The target is a phycobilisome protein from Cyanobacteriota.

Target sequence: MQAELNQLLVKAENRYLQTEELLGFKSYSETLAQRLKIYEFLRDREVVIFQPVADQISVIFPQEKQERLEQVLQQWILILRHSAMAMLLNDSEYLQRRVIDWLSGIVQAHNTQAIDTQVYQLLNTRLNELLSAKAMVFIQPFLEQVKSYLLKP

Starting minibinder sequence: MKKSFKDKVLEKIREYRRKNNPWLSEEEIKELLELIVDLDDWADDKVNDHVSVTELLEFIDKIHEFLSRIADKNR

Backbone model:
Amino acid sequence: MQAELNQLLVKAENRYLQTEELLGFKSYSETLAQRLKIYEFLRDREVVIFQPVADQISVIFPQEKQERLEQVLQQWILILRHSAMAMLLNDSEYLQRRVIDWLSGIVQAHNTQAIDTQVYQLLNTRLNELLSAKAMVFIQPFLEQVKSYLLKP
Amino acid sequence: MKKSFKDKVLEKIREYRRKNNPWLSEEEIKELLELIVDLDDWADDKVNDHVSVTELLEFIDKIHEFLSRIADKNR
């Protein structure tokens, strides 16, 4: 169960609802609607988001094999998709299980940290260009989670 | 004719939207939106009434089950 939803249910107890409790669930539905709107925006803009990132990393790393850059970008496409889902769910453990636990080993084994760091920075810049500051507040914690666990020195 | 690196990445994005795509489909987004609207409309309608927790749970259980299902998708 979602942590936010679970907190609301624990407070409600098996009785009649107080008006404050009902307004709490209405606030939850409004926030979930906002998360869904941001989620849909990210889904529909995936090419627009990643086009400049792909262009720029090929310039930054001109000596890297094209296949290696493709693989890193493909992984970051998956990272954004799961970060958006974690944001929709408001669930950092989802992101830990689906991305961080298995991808950390791949980054270390393939020694891609320099490329990954640049992709993260370019992606973060691009998302700030496309999203309002208010919308960015919803996704940024999950992107920071990826940064802190995946891109350690 | 070889595809550029950028064209290959864009092809992968399109492929992932069709197969093994963690993005919710249009139908799934619509389903979640309908569940959200149902709760919101119900809460608006009941703000001045005596409402049991049991009624609330009917809406919350649907949202919880949907979110749990999409969280476990592909596991």
């Amino acid at each position: 169960m979602q942590a936010e939803l679970n907190q609301l249910l624990v407070k409600a107890e098996n009785r009649y609802l107080q008006t404050e409790e009902l307004l709490g669930f209405k606030s939850y539905s409004e926030t979930l609607a906002q998360r869904l709107k941001i989620y849909e925006f990210l889904r529909d803009r995936e090419v627009v988001i990643f086009q400049p990132v792909a262009d720029q990393i090929s310039v930054i790393f001109p000596q890297e094999k094209q296949e290696r850059l493709e693989q890193v970008l493909q992984q970051w496409i998956l990272i954004l998709r799961h970060s958006a889902m974690a944001m929709l769910l408001n669930d950092s453990e989802y992101l830990q299980r689906r991305v961080i636990d298995w991808l950390s080993g791949i980054v270390q084994a393939h020694n891609t940290q320099a490329i990954d760091t640049q992709v993260y920075q370019l992606l973060n810049t691009r998302l700030n260009e496309l999203l309002s500051a208010k919308a960015m507040v919803f996704i940024q914690p999950f992107l920071e989670q990826v940064k802190s666990y995946l891109l350690k020195p | 004719m070889k595809k550029s690196f950028k064209d290959k990445v864009l092809e992968k994005i399109r492929e992932y939207r069709r197969k093994n795509n963690p993005w919710l489909s249009e139908e799934e987004i619509k389903e979640l939106l309908e569940l959200i609207v149902d709760l919101d409309d119900w809460a608006d309608d009941k703000v001045n009434d005596h409402v049991s927790v049991t009624e609330l749970l009917e809406f919350i259980d649907k949202i919880h089950e949907f979110l749990s299902r999409i969280a476990d998708k592909n596991r």

All structures and changes in binding described here come from computation, not measurement.

Step 1 applies V51->I + H64->K to the starting design, which is the first template. Binder V51, in a loop, rests on target L17 and shares a backbone hydrogen bond with it, while H64 in helix 3 touches target M1. The variant is predicted to bind far worse. I51 keeps its contacts and adds target L22, and K64 moves to target L5 and hydrogen-bonds to N6. The larger isoleucine may crowd the loop, but the two effects cannot be separated.

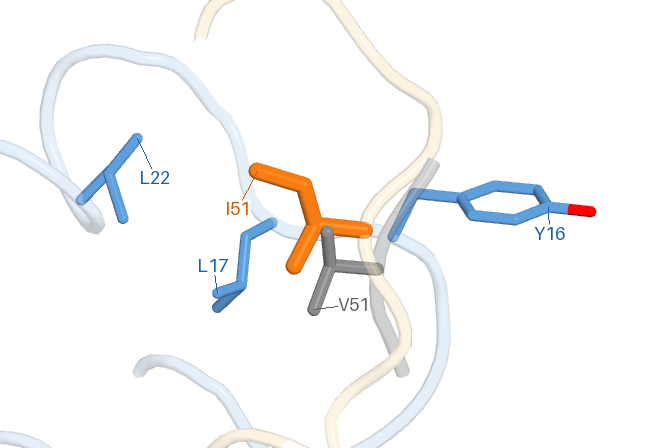
V51->I beside target Y16, L17 and L22, with the old side chain in gray, the new one in orange and target residues in blue. Each close-up shows one of several predicted models, with close polar atoms joined by dashes; the text goes by what most predictions agree on, which may be fewer bonds.

Step 2 tests R17->W + I36->V. In helix 1, binder R17 forms a salt bridge with target E46 and a hydrogen bond to the backbone of R43. I36, in helix 2, lies against target S29, L32 and A33. Predicted binding is worse. V36 keeps the same partners, whereas W17 only leans on target R43 and R81, so the lost polar bonds are a likely cost.

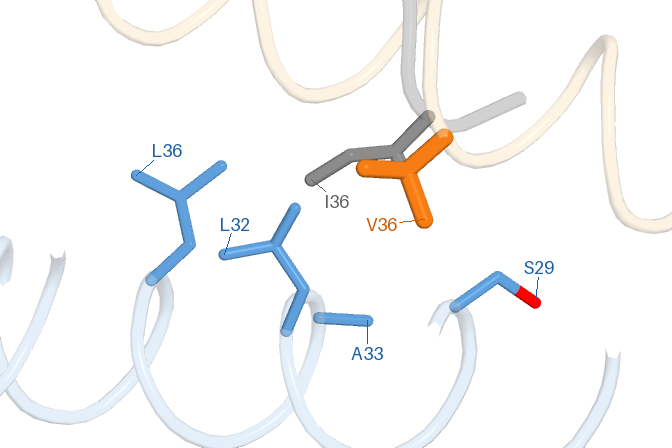
I36->V with target S29, L32, A33 and L36.

In step 3, F5->W + V53->A alters opposite ends of the interface. Binder F5 in helix 1 sits among target A54, I57, Q66, L69, E70 and L73, and V53 in helix 3 contacts target A12, E13, R15 and L17. The pair is predicted to bind about as well as the template. W5 adds a hydrogen bond to the target A54 backbone, while A53 retains only a backbone bond to target R15. A gain and a loss may cancel.

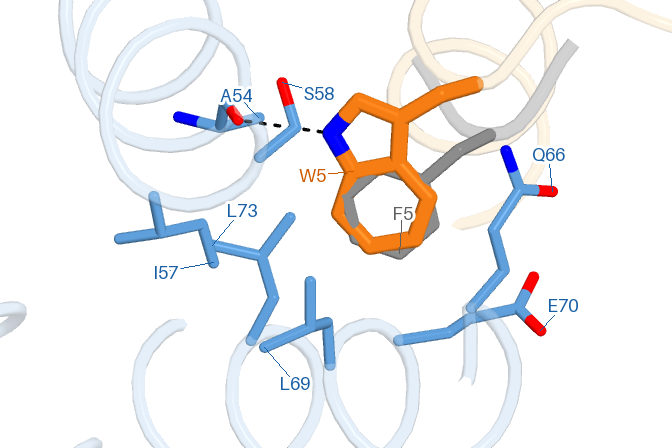
F5->W among target A54, I57, Q66, L69, E70 and L73.

Step 4, F5->H + A71->L, replaces the same phenylalanine and a helix 3 alanine that touches target L89 and bonds through its backbone to R98. This design is predicted to bind worse. L71 adds target Y94, but H5 is left with just a hydrogen bond to target Q66, and binder K6 and K8 lose their salt bridges. Histidine is probably too polar for this largely hydrophobic patch.

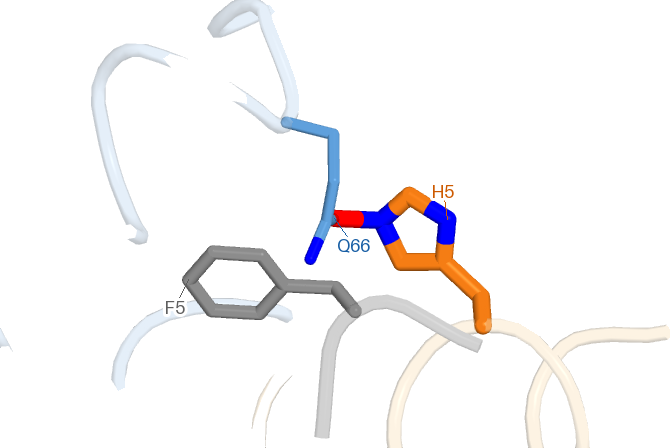
F5->H near target Q66, with the old binder laid onto the new pose.

Step 5 makes L10->N + Y16->R in helix 1, where L10 touches target V47 and binder Y16 contacts and hydrogen-bonds to target Q74 and R81. Predicted binding hardly changes. N10 only grazes target V47 and Q51, while R16 bonds to the backbone of target R43, close to its like charge. Neither original side chain appears essential.

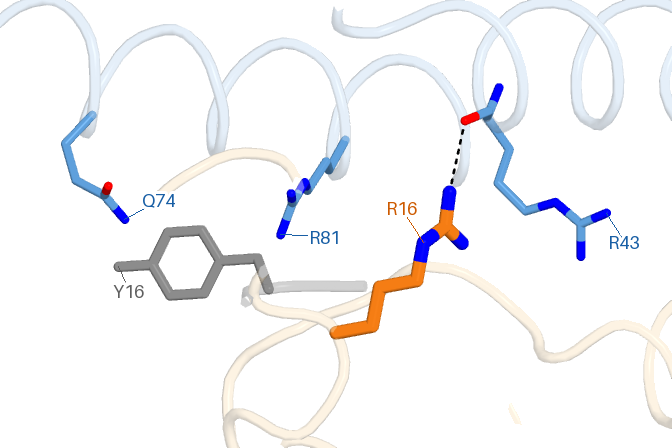
Y16->R with target R43, Q74 and R81.

Step 6 introduces P22->F + D40->S. Binder P22, in the loop after helix 1, rests on target R81 and H82. D40, in helix 2, forms a salt bridge with target K26 but also lies near target E30. The variant is predicted to bind better and becomes the template. F22 lies against target R81, and S40 hydrogen-bonds to target K26. Relief of repulsion from E30 may help, as may an aromatic face against the arginine, but neither is tested alone.

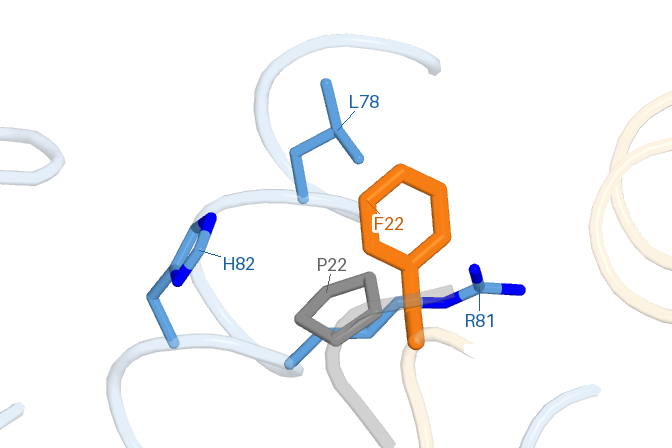
P22->F beside target L78, R81 and H82.

In step 7, L56->K + H64->Y changes helix 3, where L56 nestles against target L17 and F25 and H64 touches target M1. The prediction is for far worse binding. Neither new residue holds a stable contact with the target, and the backbone bond between binder V51 and target L17 disappears. A charge facing this hydrophobic surface plausibly unsettles the neighboring loop.

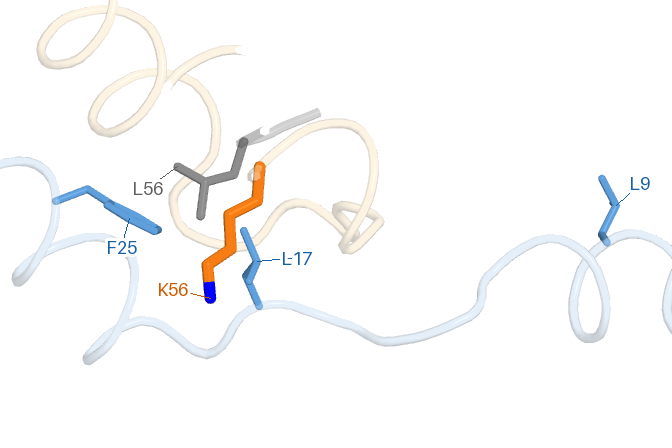
L56->K with target L9, L17 and F25.

Step 8 combines L24->M + L56->I. Binder L24, in a loop, contacts target Y39 and M85 and bonds through its backbone to Y39 and R43, while L56 again starts on target L17 and F25. The result is predicted to bind much like the template. M24 gives up only target M85, and I56 keeps both partners, suggesting that position 56 accepts another shape if it stays hydrophobic.

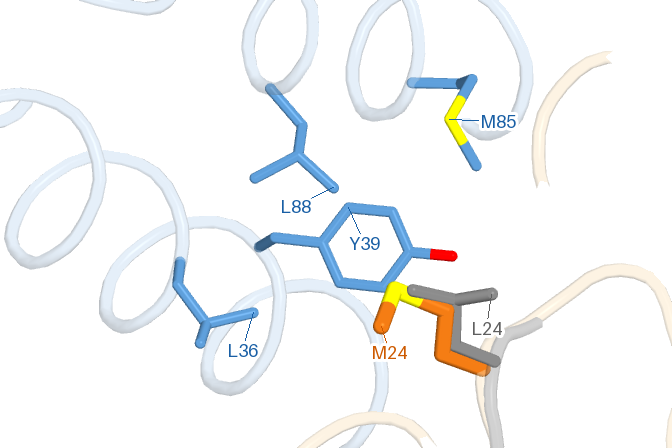
L24->M near target L36, Y39, M85 and L88.

Step 9 tests F5->L + H50->I. Binder F5 occupies the patch around target A54, L69 and L73, and loop residue H50 leans on target Y16. This pair is predicted to bind better and is carried into the template. L5 keeps most of the patch but releases target I57 and S58, while the backbones of binder K3 and K6 gain hydrogen bonds to target Q66 and Q51. I50 stays on target Y16. Leucine may let helix 1 settle closer, or isoleucine may suit the tyrosine ring better.

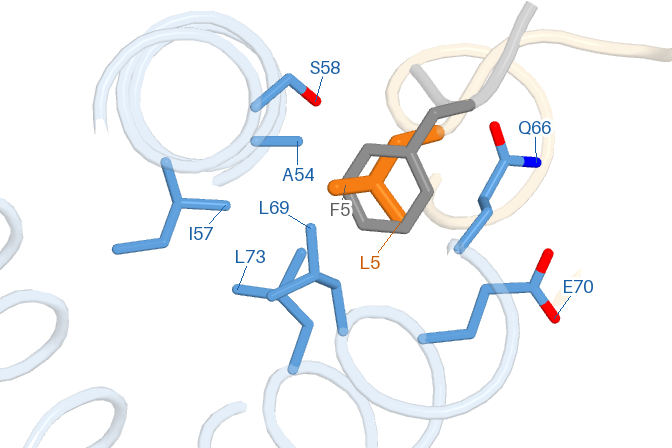
F5->L among target A54, I57, S58, Q66, L69, E70 and L73.

Step 10 applies I13->M + V51->I. Binder I13, in helix 1, contacts target E46, V47 and I77, and V51 holds target L17. The variant is predicted to bind worse. M13 additionally reaches target F50, and I51 target L22, but binder V9 loses F50 and K6 loses its backbone bond to target Q51. The added contacts may come at the expense of the existing fit.

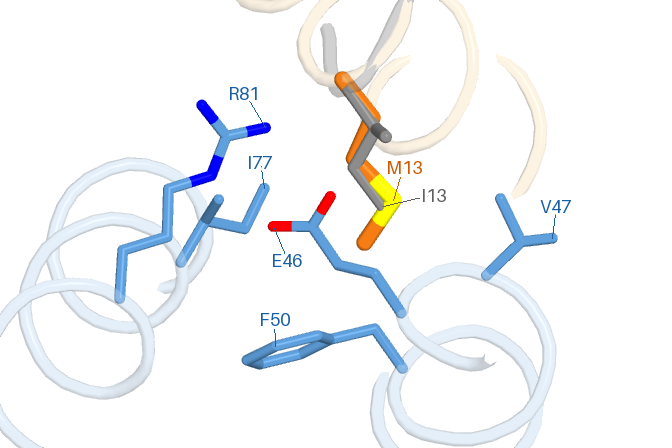
I13->M with target E46, V47, F50, I77 and R81.

In step 11, L33->E + L39->F modifies helix 2, where L33 only brushes target L36 and L39 touches target S29. Little change in binding is predicted. E33 meets target L36 but sits near the like charge of E40, and F39 adds target F25. Extra aromatic packing may offset that repulsion and the loss of the bond from binder S40 to target K26.

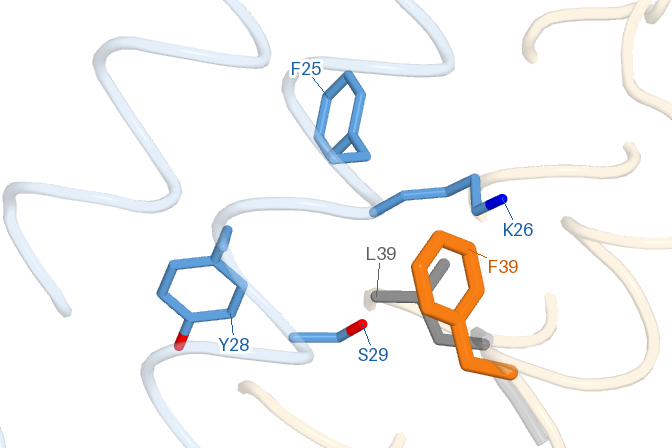
L39->F beside target F25, K26, Y28 and S29.

Step 12 makes Y16->D + N48->A. In this template, binder Y16 lies on target I77, L78 and R81, and loop residue N48 has no lasting target contact. Predicted binding stays about level. D16 forms a salt bridge with target R81, perhaps compensating for the lost ring, while A48 remains unengaged.

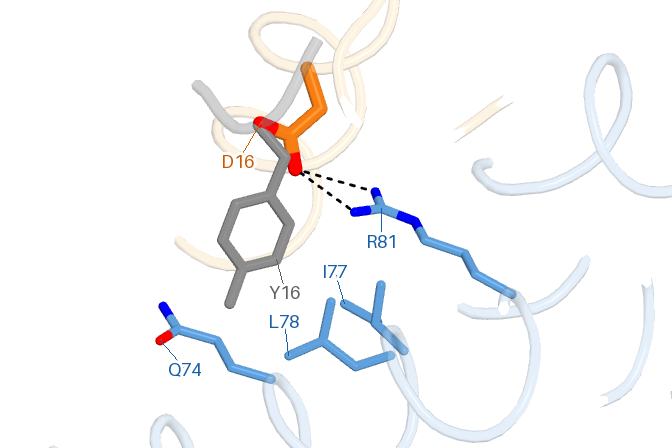
Y16->D with target Q74, I77, L78 and R81.

Step 13, I13->M + I60->L, replaces the isoleucine on target E46, V47 and I77 and another, in helix 3, on target F25. The design is predicted to bind worse. L60 adds target L5. As in step 10, M13 reaches target F50 while binder V9 loses it and K6 loses its backbone bond. The recurrence suggests that methionine shifts helix 1 unfavorably, although it is not tested alone.

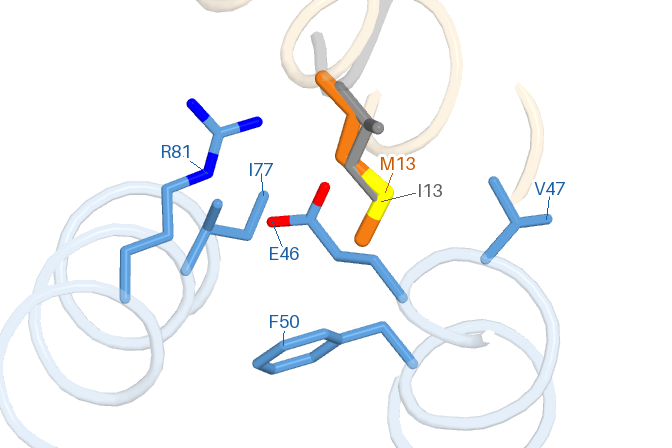
I13->M near target E46, V47, F50 and I77.

Step 14 pairs V51->I + N74->I. Binder V51 sits on target L17, and N74, in the C-terminal tail, makes no persistent target contact. Far worse binding is predicted. I51 again adds target L22, the I74 backbone bonds to target R98, and binder S40 loses its bond to target K26. These modest contact changes do not explain the size of the drop.

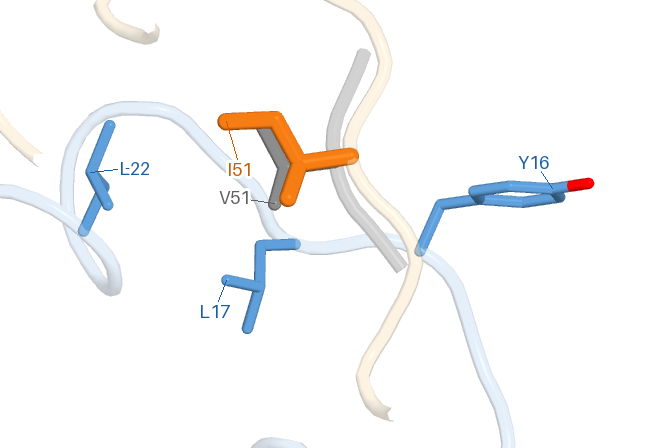
V51->I with target Y16, L17 and L22.

In step 15, the substitutions are R17->Y + D72->W. Binder R17 bonds to target E46 and R43, while D72, in helix 3, only skims target R98. This variant is predicted to bind worse. Y17 makes merely glancing contact with target R81, and W72 stays as marginal as the aspartate. As in step 2, an aromatic ring seems a poor replacement for the arginine's polar bonds.

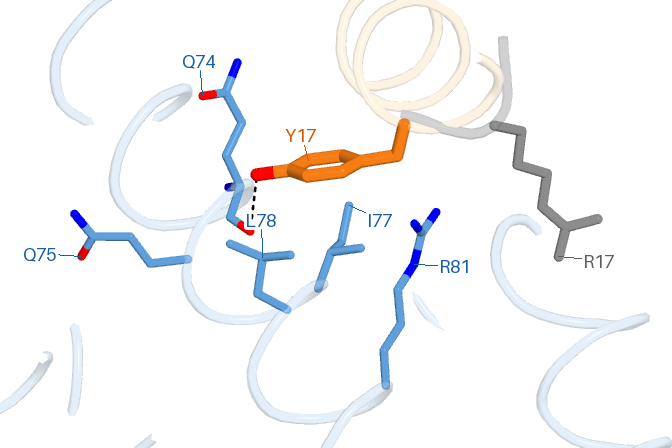
R17->Y near target Q74, I77, L78 and R81, with the old binder laid onto the new pose.

Step 16 tests F22->N + V51->I in two binder loops, where F22 covers target R81, H82 and M85 and V51 contacts target L17. Predicted binding is worse. N22 keeps only target R81, and I51 once more extends to target L22. Either reduced packing at position 22 or crowding at position 51 could be responsible.

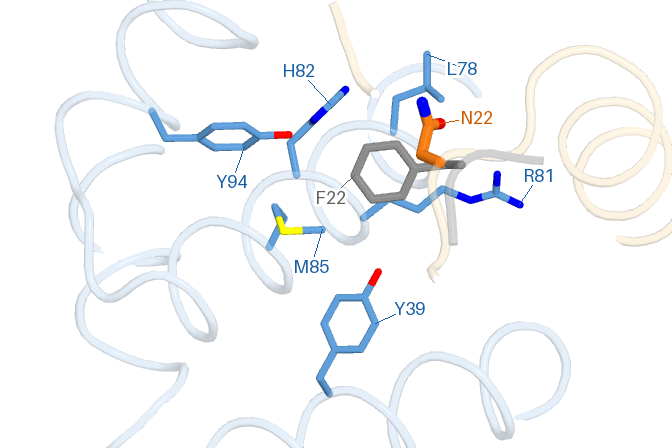
F22->N with target Y39, L78, R81, H82 and M85.

Step 17 applies L24->V + I63->V. Binder L24 rests on target Y39 and M85, and I63, in helix 3, lightly touches target Y28 and L32. The pair is predicted to bind far worse. V24 loses target M85, V63 stays peripheral, and helix 2 loses contacts with target L88 and K26. Methionine also lost M85 in step 8 without evident cost, so a likelier cause is valine's short, branched shape in the loop or weaker helix packing around position 63.

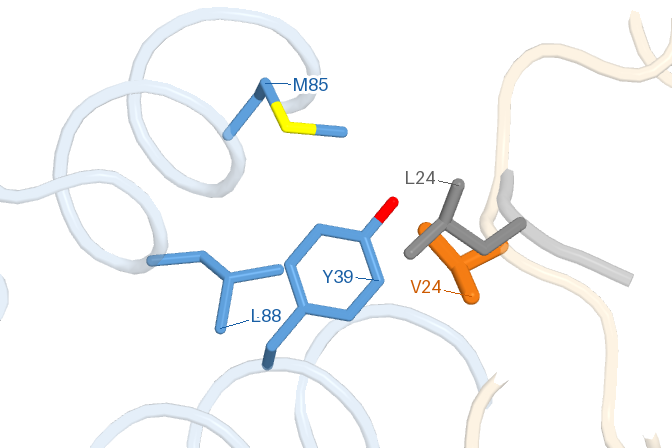
L24->V beside target Y39, M85 and L88.

Step 18 combines K6->S + F22->N. Binder K6, in helix 1, contacts target Q51 and D55, and F22 covers target R81, H82 and M85. The variant is predicted to bind about as well as the template. S6 keeps the backbone bond to target Q51 and adds one from its side chain, while N22 touches and hydrogen-bonds to target R81. Asparagine thus seems tolerable, which points toward V51->I in step 16, although the new bonds here may mask a cost.

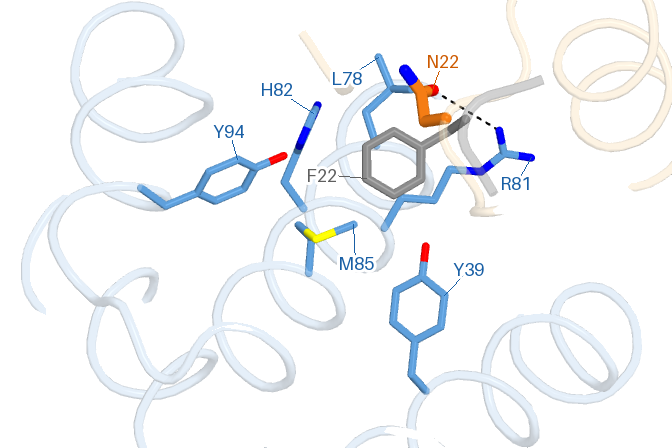
F22->N near target L78, R81, H82, M85 and Y94.

The best design is the template from step 9, which carries F5->L + P22->F + D40->S + H50->I. It is predicted to bind far better than the starting design, and its interface is modelled with confidence.

Final sequence: MKKSLKDKVLEKIREYRRKNNFWLSEEEIKELLELIVDLSDWADDKVNDIVSVTELLEFIDKIHEFLSRIADKNR

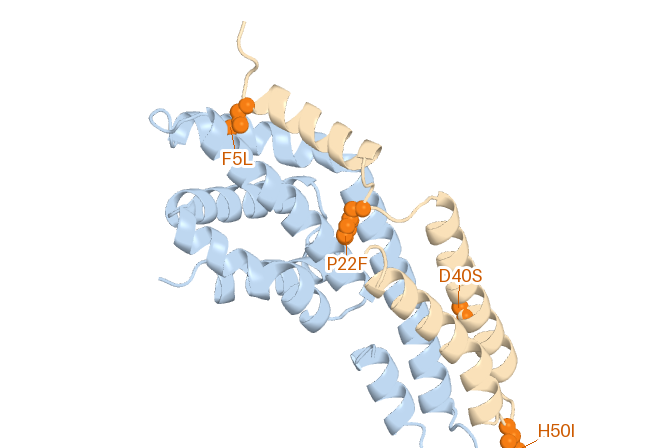
The final complex, with the target in pale blue, the binder in pale orange and the side chains that differ from the start as orange spheres.

Against this target, the predictions favor closely fitted hydrophobic side chains backed by a few polar bonds. In binder helix 1, they favor leucine at position 5 against target L69 and L73, isoleucine at 13 against target V47 and I77, and arginine at 17 paired with target E46. In the following loop, binder W23, which is never varied, sits among target Y39, L42, R43, E46, R81 and A84. It is flanked by phenylalanine at 22 and leucine at 24, where asparagine and methionine, respectively, appear tolerable. In helix 2, neutral serine at 40 reaches target K26 without placing a negative charge beside target E30. Farther along, the favored arrangement has isoleucine at 50 on target Y16, valine at 51 with its backbone bonded to target L17, and leucine or isoleucine at 56 on target L17 and F25. Binder position 16 seems permissive.

The predictions disfavor histidine at 5, methionine at 13, aromatic rings at 17, lysine at 56, valines together at 24 and 63 and, most consistently, isoleucine at 51. Because every substitution comes with a partner, these assignments remain inferences. The results at 13 and 51 also show that a side chain can touch more of the target in a design that is predicted to bind worse.